The target is the bacterial EcoEI R protein C-terminal domain-containing protein.

Target sequence: MPVRSNPARARARLEELLKGIAALRGSGPNPFDYDLWENRAREVLEAMYGPDSPEFARYAEAVLKRGRLPGVRGLEENMTLNIHGPWGILARLDRAETVLRQLLAELPSA

Starting nanobody: QVQLQESGGGSVQAGGSLKLSCAASGRTEGIIFMGWFRQAPGQDREFVATIDWEGDADYADSVKGRFTISRDNAKNTGYLQMNSLKPEDTAVYYCAAMRLRRPRYYSSRRYWGQGTQVTVSS

Co-folded model of the target and the binder:
């Protein structure tokens, strides 16, 4: 659903994602709830902007950049989904919030 | 293709202890996280604890210092030691596991047990 055709819905979706970040911080970081949030966020942003959009690229750079998974070795792609560190859950949420607030501010006014 | 079976739930007086177990079977290779969640009547499911494959753990603030999560990778079993139990810990406790589906394509699957009741009476 393109942002230009329905900016009120786009605003509501971005606000929902931001509320999800606050909830994750409030309940303590855990990989299970983070994974659910991130999959939803990815799906929402792809639908809003398209997978090749500069908006989705900003989210992907902030959140989807891979790190090494704990104990995963010999893989073609090394990813780390941990709680701490520059590519842990907390850091990903901080960067995601920054991107989502920028996207929210960039939406057309009603 | 991962099955999780909880055990160790029951009733205990406030201040007591219980140890929950979660045995994983099936395709257990690639389980990177095991965790515990709980749900009290009329409440949303709440995170309790998680442990990664290296044994690094994290906890909800409400249980820090009282609960200890651990895992035995050889037995594919996770544990939750619950000490200094309070009536507000009364809930159904669910074991969870997160398995990587194909490391080449970042994706994950979450698996849940059926739950075990923990009741703490004053």
């Amino acid at each position: 659903m393109p942002v230009r055709s329905n900016p009120a819905r786009a605003r509501a979706r971005l606000e929902e994602l931001l509320k999800g970040i606050a909830a994750l911080r409030g309940s303590g970081p855990n990989p299970f709830d983070y994974d659910l949030w991130e999959n939803r966020a990815r799906e929402v942003l792809e639908a809003m902007y398209g997978p090749d959009s500069p908006e989705f690229a900003r989210y992907a750079e902030a959140v989807l950049k891979r790190g090494r998974l704990p104990g995963v070795r010999g893989l073609e792609e090394n990813m780390t989904l941990n709680i701490h560190g520059p590519w842990g859950i907390l850091a990903r949420l901080d960067r995601a919030e920054t991107v989502l607030r920028q996207l929210l501010a960039e939406l057309p006014s009603a | 293709q991962v099955q999780l079976q909880e055990s160790g739930g029951g009733s205990v007086q406030a201040g007591g202890s219980l140890k929950l177990s979660c045995a994983a079977s099936g395709r257990t290779e690639g389980i990177i996280f095991m965790g515990w969640f709980r749900q009290a009547p009329g409440q949303d499911r709440e995170f309790v604890a998680t442990i990664d494959w290296e044994g690094d753990a994290d906890y909800a603030d409400s249980v820090k210092g009282r609960f200890t999560i651990s895992r035995d990778n050889a037995k594919n079993t996770g544990y939750l030691q619950m000490n200094s139990l309070k009536p507000e810990d009364t809930a159904v406790y669910y074991c969870a596991a997160m398995r990587l589906r194909r490391p080449r394509y970042y994706s994950s699957r979450r698996y849940w047990g059926q739950g075990t009741q923990v009741t703490v009476s004053s």

Every structure and binding outcome here was computed rather than measured.

## Mutant 1

On this prediction, changing the binder's Phe33 to Gln and Asp56 to His would make binding stronger. Gln33 kept the old ring's contacts with target Pro31 and Phe32, while binder Met98 took over target Leu81 as the pose shifted. His56 only grazed target Asn82. Neither edit could be credited alone, and together they became the baseline, the best design so far.

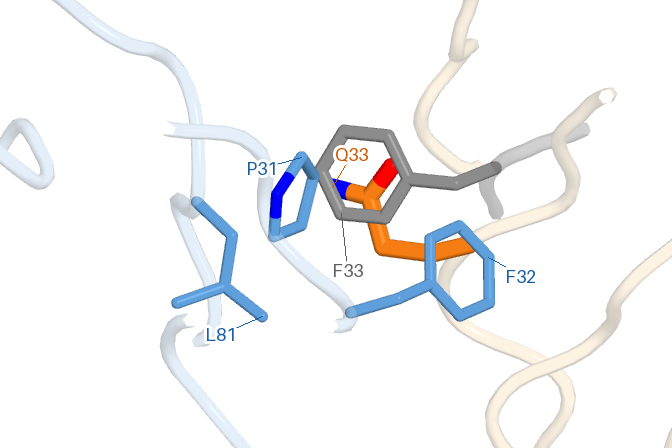
Phe33 (gray) to Gln (orange), with target Pro31, Phe32 and Leu81 (blue). Each close-up shows one of several predicted models, with close polar atoms joined by dashes; the text follows the consensus of the predictions, so the two can differ.

## Mutant 2

With Gln33 to Asp, Thr50 to Leu and Ser107 to Gln, the complex was predicted to form far less readily. No reliable pose emerged, and the baseline stayed. Binder Gln33 and Thr50 had both rested on target Pro31, so added charge or bulk may have suited that nonpolar spot poorly.

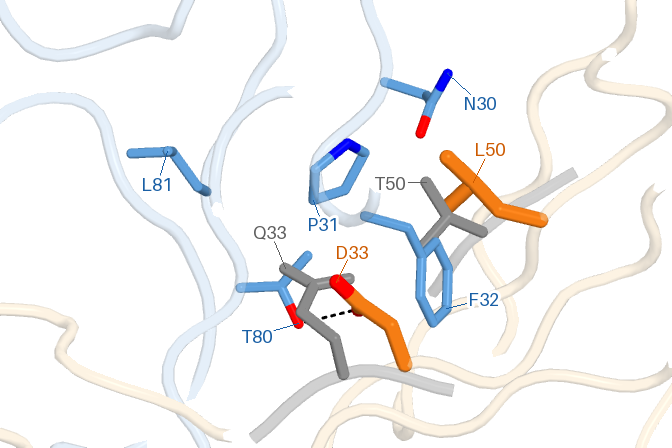
Gln33 to Asp and Thr50 to Leu, near target Pro31, Phe32 and Leu81.

## Mutant 3

Ala96 to Val with Ser107 to Gly made for an essentially unchanged binder in the model, and the pair was set aside. Valine met target Phe32 as alanine had, and Gly107 brushed target Asn39 and Arg42. In the shifted pose, binder Arg45 gained a salt bridge to target Asp33, but binder Arg104 approached the like-charged target Arg66.

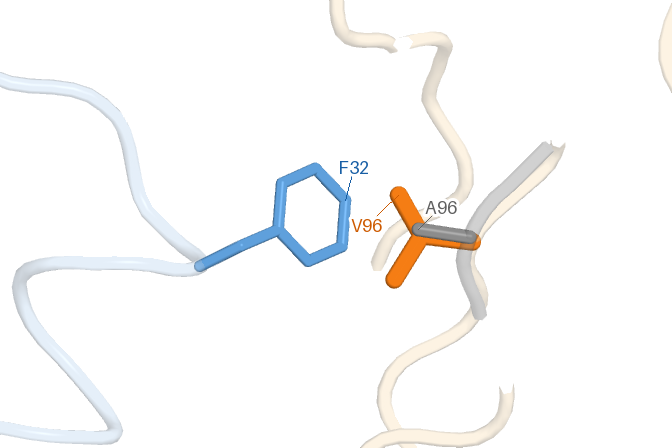
Ala96 to Val, beside target Phe32.

## Mutant 4

The mutant carrying Ala96 to Val and Met98 to Leu was expected to bind on par with the baseline, and was not kept. Both positions still touched target Phe32. The shorter leucine lost target Pro31 and Leu81, while binder Arg110 switched its salt bridge from target Asp35 to Asp33.

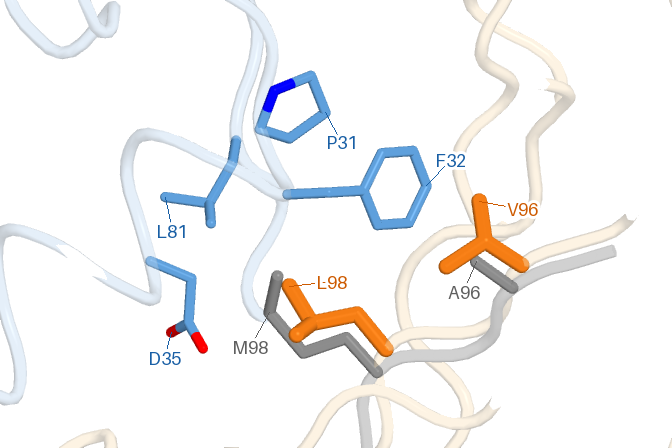
Met98 to Leu and Ala96 to Val, with target Pro31, Phe32, Asp35 and Leu81.

## Mutant 5

For Tyr106 to Ile, Ser108 to His and Arg110 to Thr, the computed result was parity with the baseline, which stayed. Ile106 preserved a backbone hydrogen bond to target Arg42, and His108 still hydrogen-bonded to target Asp35. Thr110 gave up the salt bridge there, perhaps offset by binder Tyr105 settling against target Phe56 and Leu64.

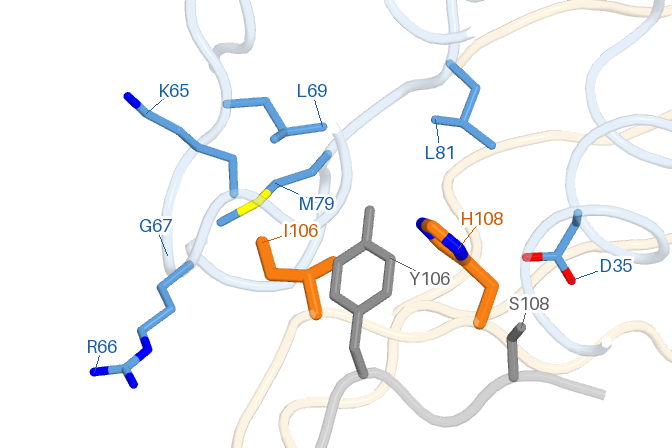
Tyr106 to Ile and Ser108 to His, near target Asp35, Arg66, Met79 and Leu81.

## Mutant 6

With Ala96 to Val and Pro103 to Thr present, the binder's predicted grip stayed about the same. Val96 remained on target Phe32, and Thr103 found no steady partner. Binder Tyr105 reached target Phe56 and Ala60, but binder Phe37 left target Asn30. The baseline stood.

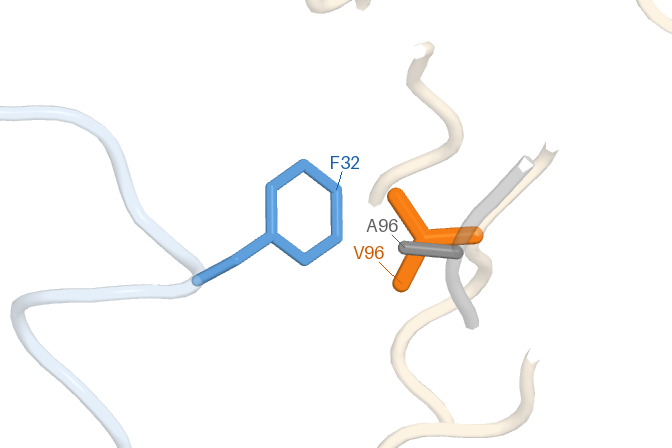
Ala96 to Val, next to target Phe32.

## Mutant 7

On this prediction, Asp58 to Leu with Ala96 to Val would leave binding much the same. Leu58 kept target Ile83 and added Asn30, with Val96 again on target Phe32. Binder Phe37 traded target Asn30 for Asp33, so the contacts may simply have been redistributed. The pair was dropped.

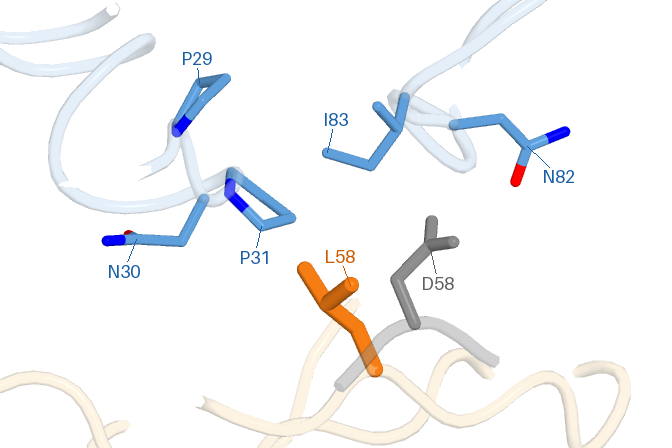
Asp58 to Leu, near target Asn30 and Ile83.

## Mutant 8

Once the binder underwent Gly30 to Arg, Asp52 to Asn and Ala96 to Val, its complex was predicted to form more readily. Asn52 turned a glancing contact with target Asn82 into a hydrogen bond, and in the shifted pose binder Gln33 bonded to the backbone of target Leu81. Arg30 had no steady partner, and Val96 stayed on target Phe32. The new bonds may explain the gain, though no edit was isolated. All three entered the baseline.

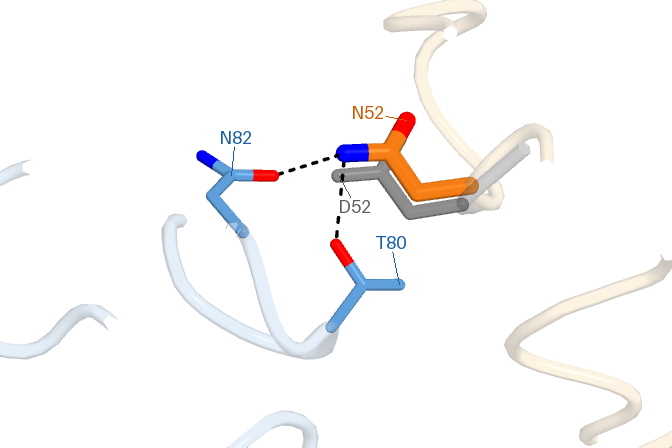
Asp52 to Asn, with target Thr80 and Asn82.

## Mutant 9

Trp53 to Met with Pro103 to Thr made for a comparable binder in the model, so the baseline remained. Met53 lost tryptophan's faint touch on target Thr80, and Thr103 only skimmed target Arg42 and Leu69. Binder Tyr105 moved onto target Phe56 and Ala60 without evident net benefit.

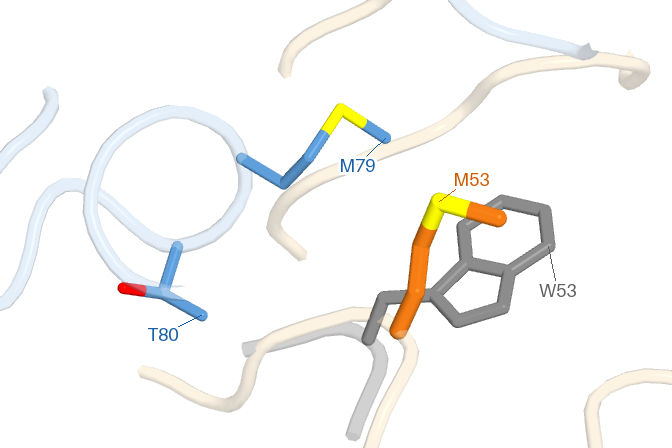
Trp53 to Met, near target Met79 and Thr80.

## Mutant 10

The mutant combining Asp58 to Leu and Pro103 to Thr was expected to bind more strongly than the baseline, and replaced it. Leu58 added target Asn30 and plausibly suited the nonpolar target Ile83 better than a carboxylate did. Thr103 merely grazed target Arg42. As the pose shifted, binder Gln33 moved its hydrogen bond to the backbone of target Thr80, and binder Leu100 and Tyr105 gained target Met79 and Phe56, respectively. Both edits had appeared in neutral mutants, so context apparently mattered.

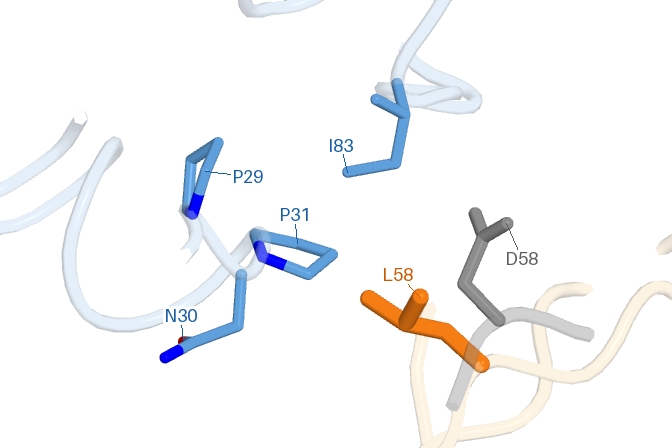
Asp58 to Leu, beside target Asn30, Pro31 and Ile83.

## Mutant 11

For Trp53 to Met and Ser108 to Val, the computed result was a gain over the baseline, and both were kept. Met53 lightly touched target Thr80, while Val108 exchanged serine's hydrogen bond to target Asp35 for packing. The benefit may have come from nearby CDR3 backbone, where binder Thr103 and Tyr106 gained hydrogen bonds to target Arg66 and Leu64, respectively.

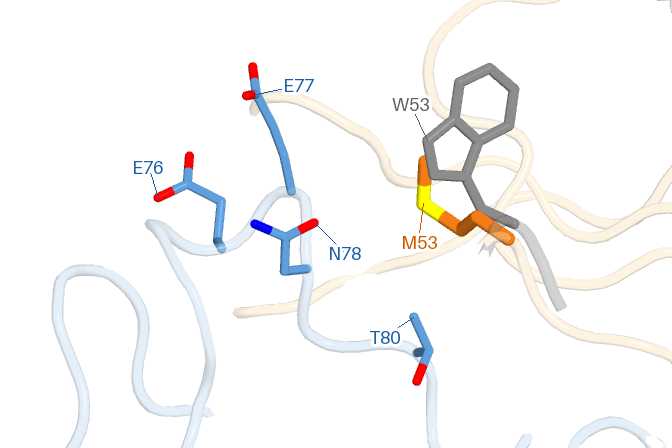
Trp53 to Met, near target Glu76 and Thr80.

## Mutant 12

With Asn52 to Asp and Met98 to Leu present, the binder's modelled hold tightened, giving a new baseline. The restored Asp52 hydrogen-bonded to target Thr80 instead of Asn82. Leu98 kept target Pro31 and Phe32, natural partners for a nonpolar side chain, while releasing Asp35 and Leu81. Binder Phe47 also reached target Phe32. Since both directions of the swap at position 52 accompanied gains, neither residue looked inherently superior.

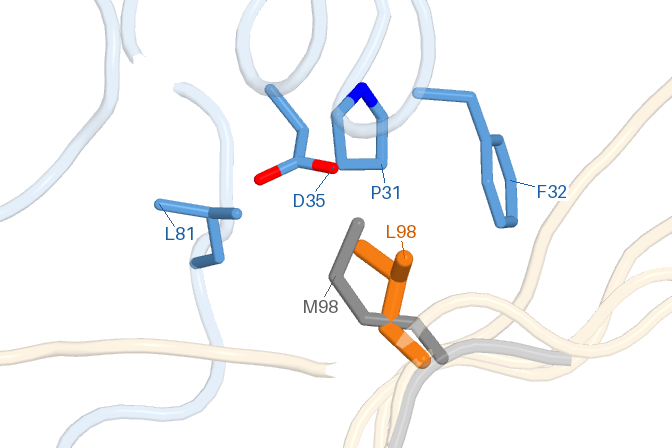
Met98 to Leu, with target Pro31, Phe32, Asp35 and Leu81.

## Mutant 13

On this prediction, Ile32 to Pro with Tyr106 to Arg would make binding far weaker, and both were discarded. Tyr106 had lain against target Leu64, Met79, Leu81 and Arg92. Arginine kept only Met79 of these, and traded the old hydrogen bonds for one to the backbone of target Gly67. Pro32 still touched target Thr80, but binder Asp52 lost it, so either edit could have contributed.

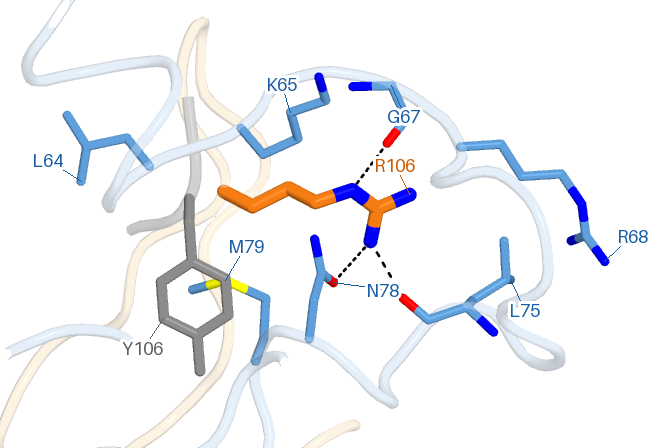
Tyr106 to Arg, near target Leu64, Gly67 and Met79.

## Mutant 14

After Gly35 to Asp and Tyr105 to Arg, the complex was predicted to form far less readily, and the baseline stayed. There was no trustworthy pose to inspect. Binder Gly35 had sat near target Phe32, and Tyr105 against target Phe56, Ala60 and Leu64, so both edits probably brought charge to nonpolar surfaces.

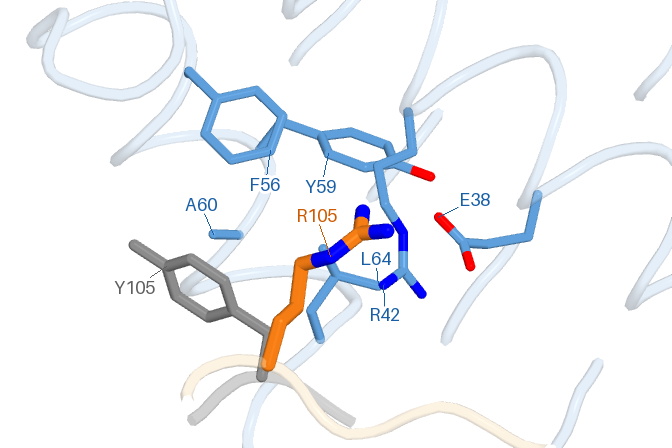
Tyr105 to Arg, laid onto the baseline pose, near target Phe56, Ala60 and Leu64.

## Mutant 15

Arg104 to Trp with Tyr105 to Glu made for a far worse binder in the model, and neither was kept. Position 104 only brushed target Arg66, before and after. Glu105, however, abandoned target Phe56, Ala60 and Leu64, and hydrogen bonds from binder Asp52 and Thr103 vanished. Losing the aromatic packing seemed the likelier cause.

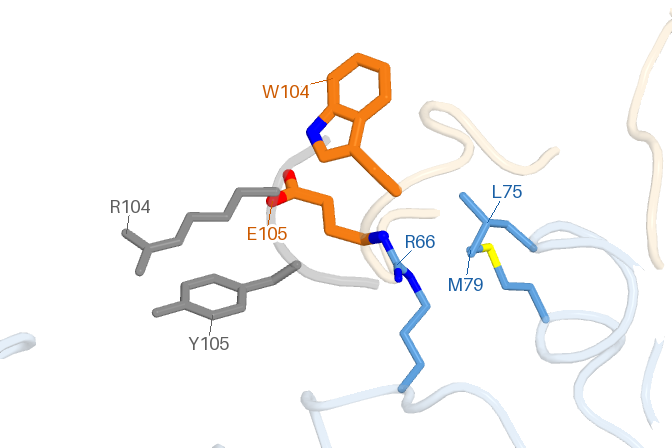
Tyr105 to Glu and Arg104 to Trp, with the old binder laid onto the new pose, near target Arg66, Leu75 and Met79.

## Mutant 16

The mutant with Leu58 to Phe and Leu98 to Thr was expected to bind far more weakly than the baseline, and was dropped. Phe58 added target Pro31, but the small, polar Thr98 lost that residue and scarcely reached target Phe32. Binder Gln33 also lost its bond to target Thr80. Thinner packing at 98 or extra bulk at 58 could have been responsible.

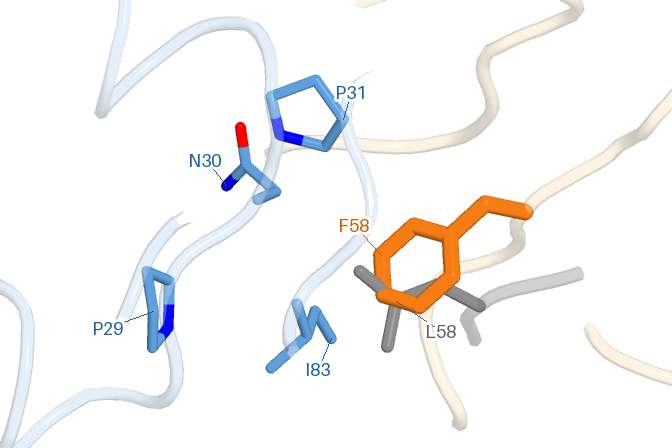
Leu58 to Phe, beside target Asn30, Pro31 and Ile83.

## Mutant 17

For Leu58 to Gly and Arg104 to Ile, the computed result was a large loss relative to the baseline, which stood. Glycine removed the side chain that had met target Asn30 and Ile83, whereas Arg104 had only grazed target Arg66. Without a dependable pose, the cause remained uncertain.

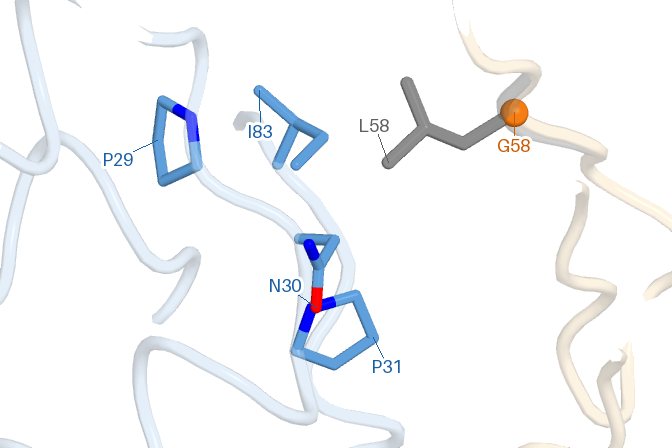
Leu58 to Gly, laid onto the baseline pose, near target Asn30 and Ile83.

## What the predictions favored

The best design was mutant 12, with a confidently modelled interface and far better predicted binding than the start.

Final sequence: QVQLQESGGGSVQAGGSLKLSCAASGRTERIIQMGWFRQAPGQDREFVATIDMEGHALYADSVKGRFTISRDNAKNTGYLQMNSLKPEDTAVYYCVALRLRRTRYYSVRRYWGQGTQVTVSS

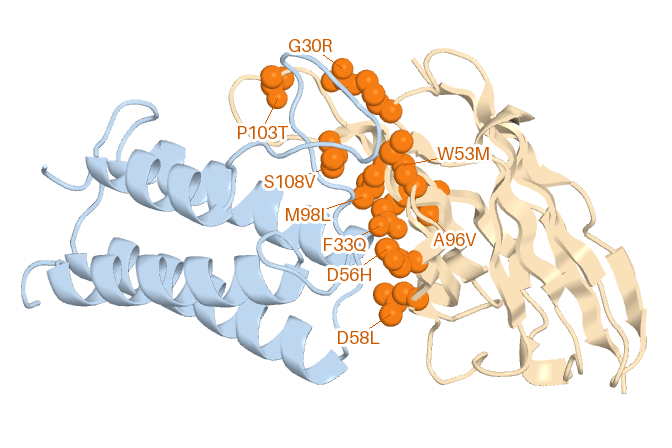
The final complex, with the target pale blue, the binder pale orange and side chains that differ from the start as orange spheres.

The predictions favored a largely nonpolar cradle for target Pro31 and Phe32, built from binder Phe37, Phe47, Thr50, Val96 and Leu98, with Leu58 alongside on target Asn30 and Ile83. They also favored aromatic rings in CDR3: binder Tyr105 on target Phe56, Ala60 and Leu64, and binder Tyr106 on target Leu64, Met79 and Leu81.

Polar contacts completed the fit. Binder Gln33 and Asp52 hydrogen-bonded to target Thr80, while binder Arg30 and Arg110 formed salt bridges with target Glu76 and Asp35, respectively, though Arg110 was once replaced without net loss.

The changes to avoid appeared to be charge at binder positions 33, 35, 105 and 106, a small polar residue at 98, and glycine or a bulky ring at 58. Each came with other edits, so these cautions remain inferences.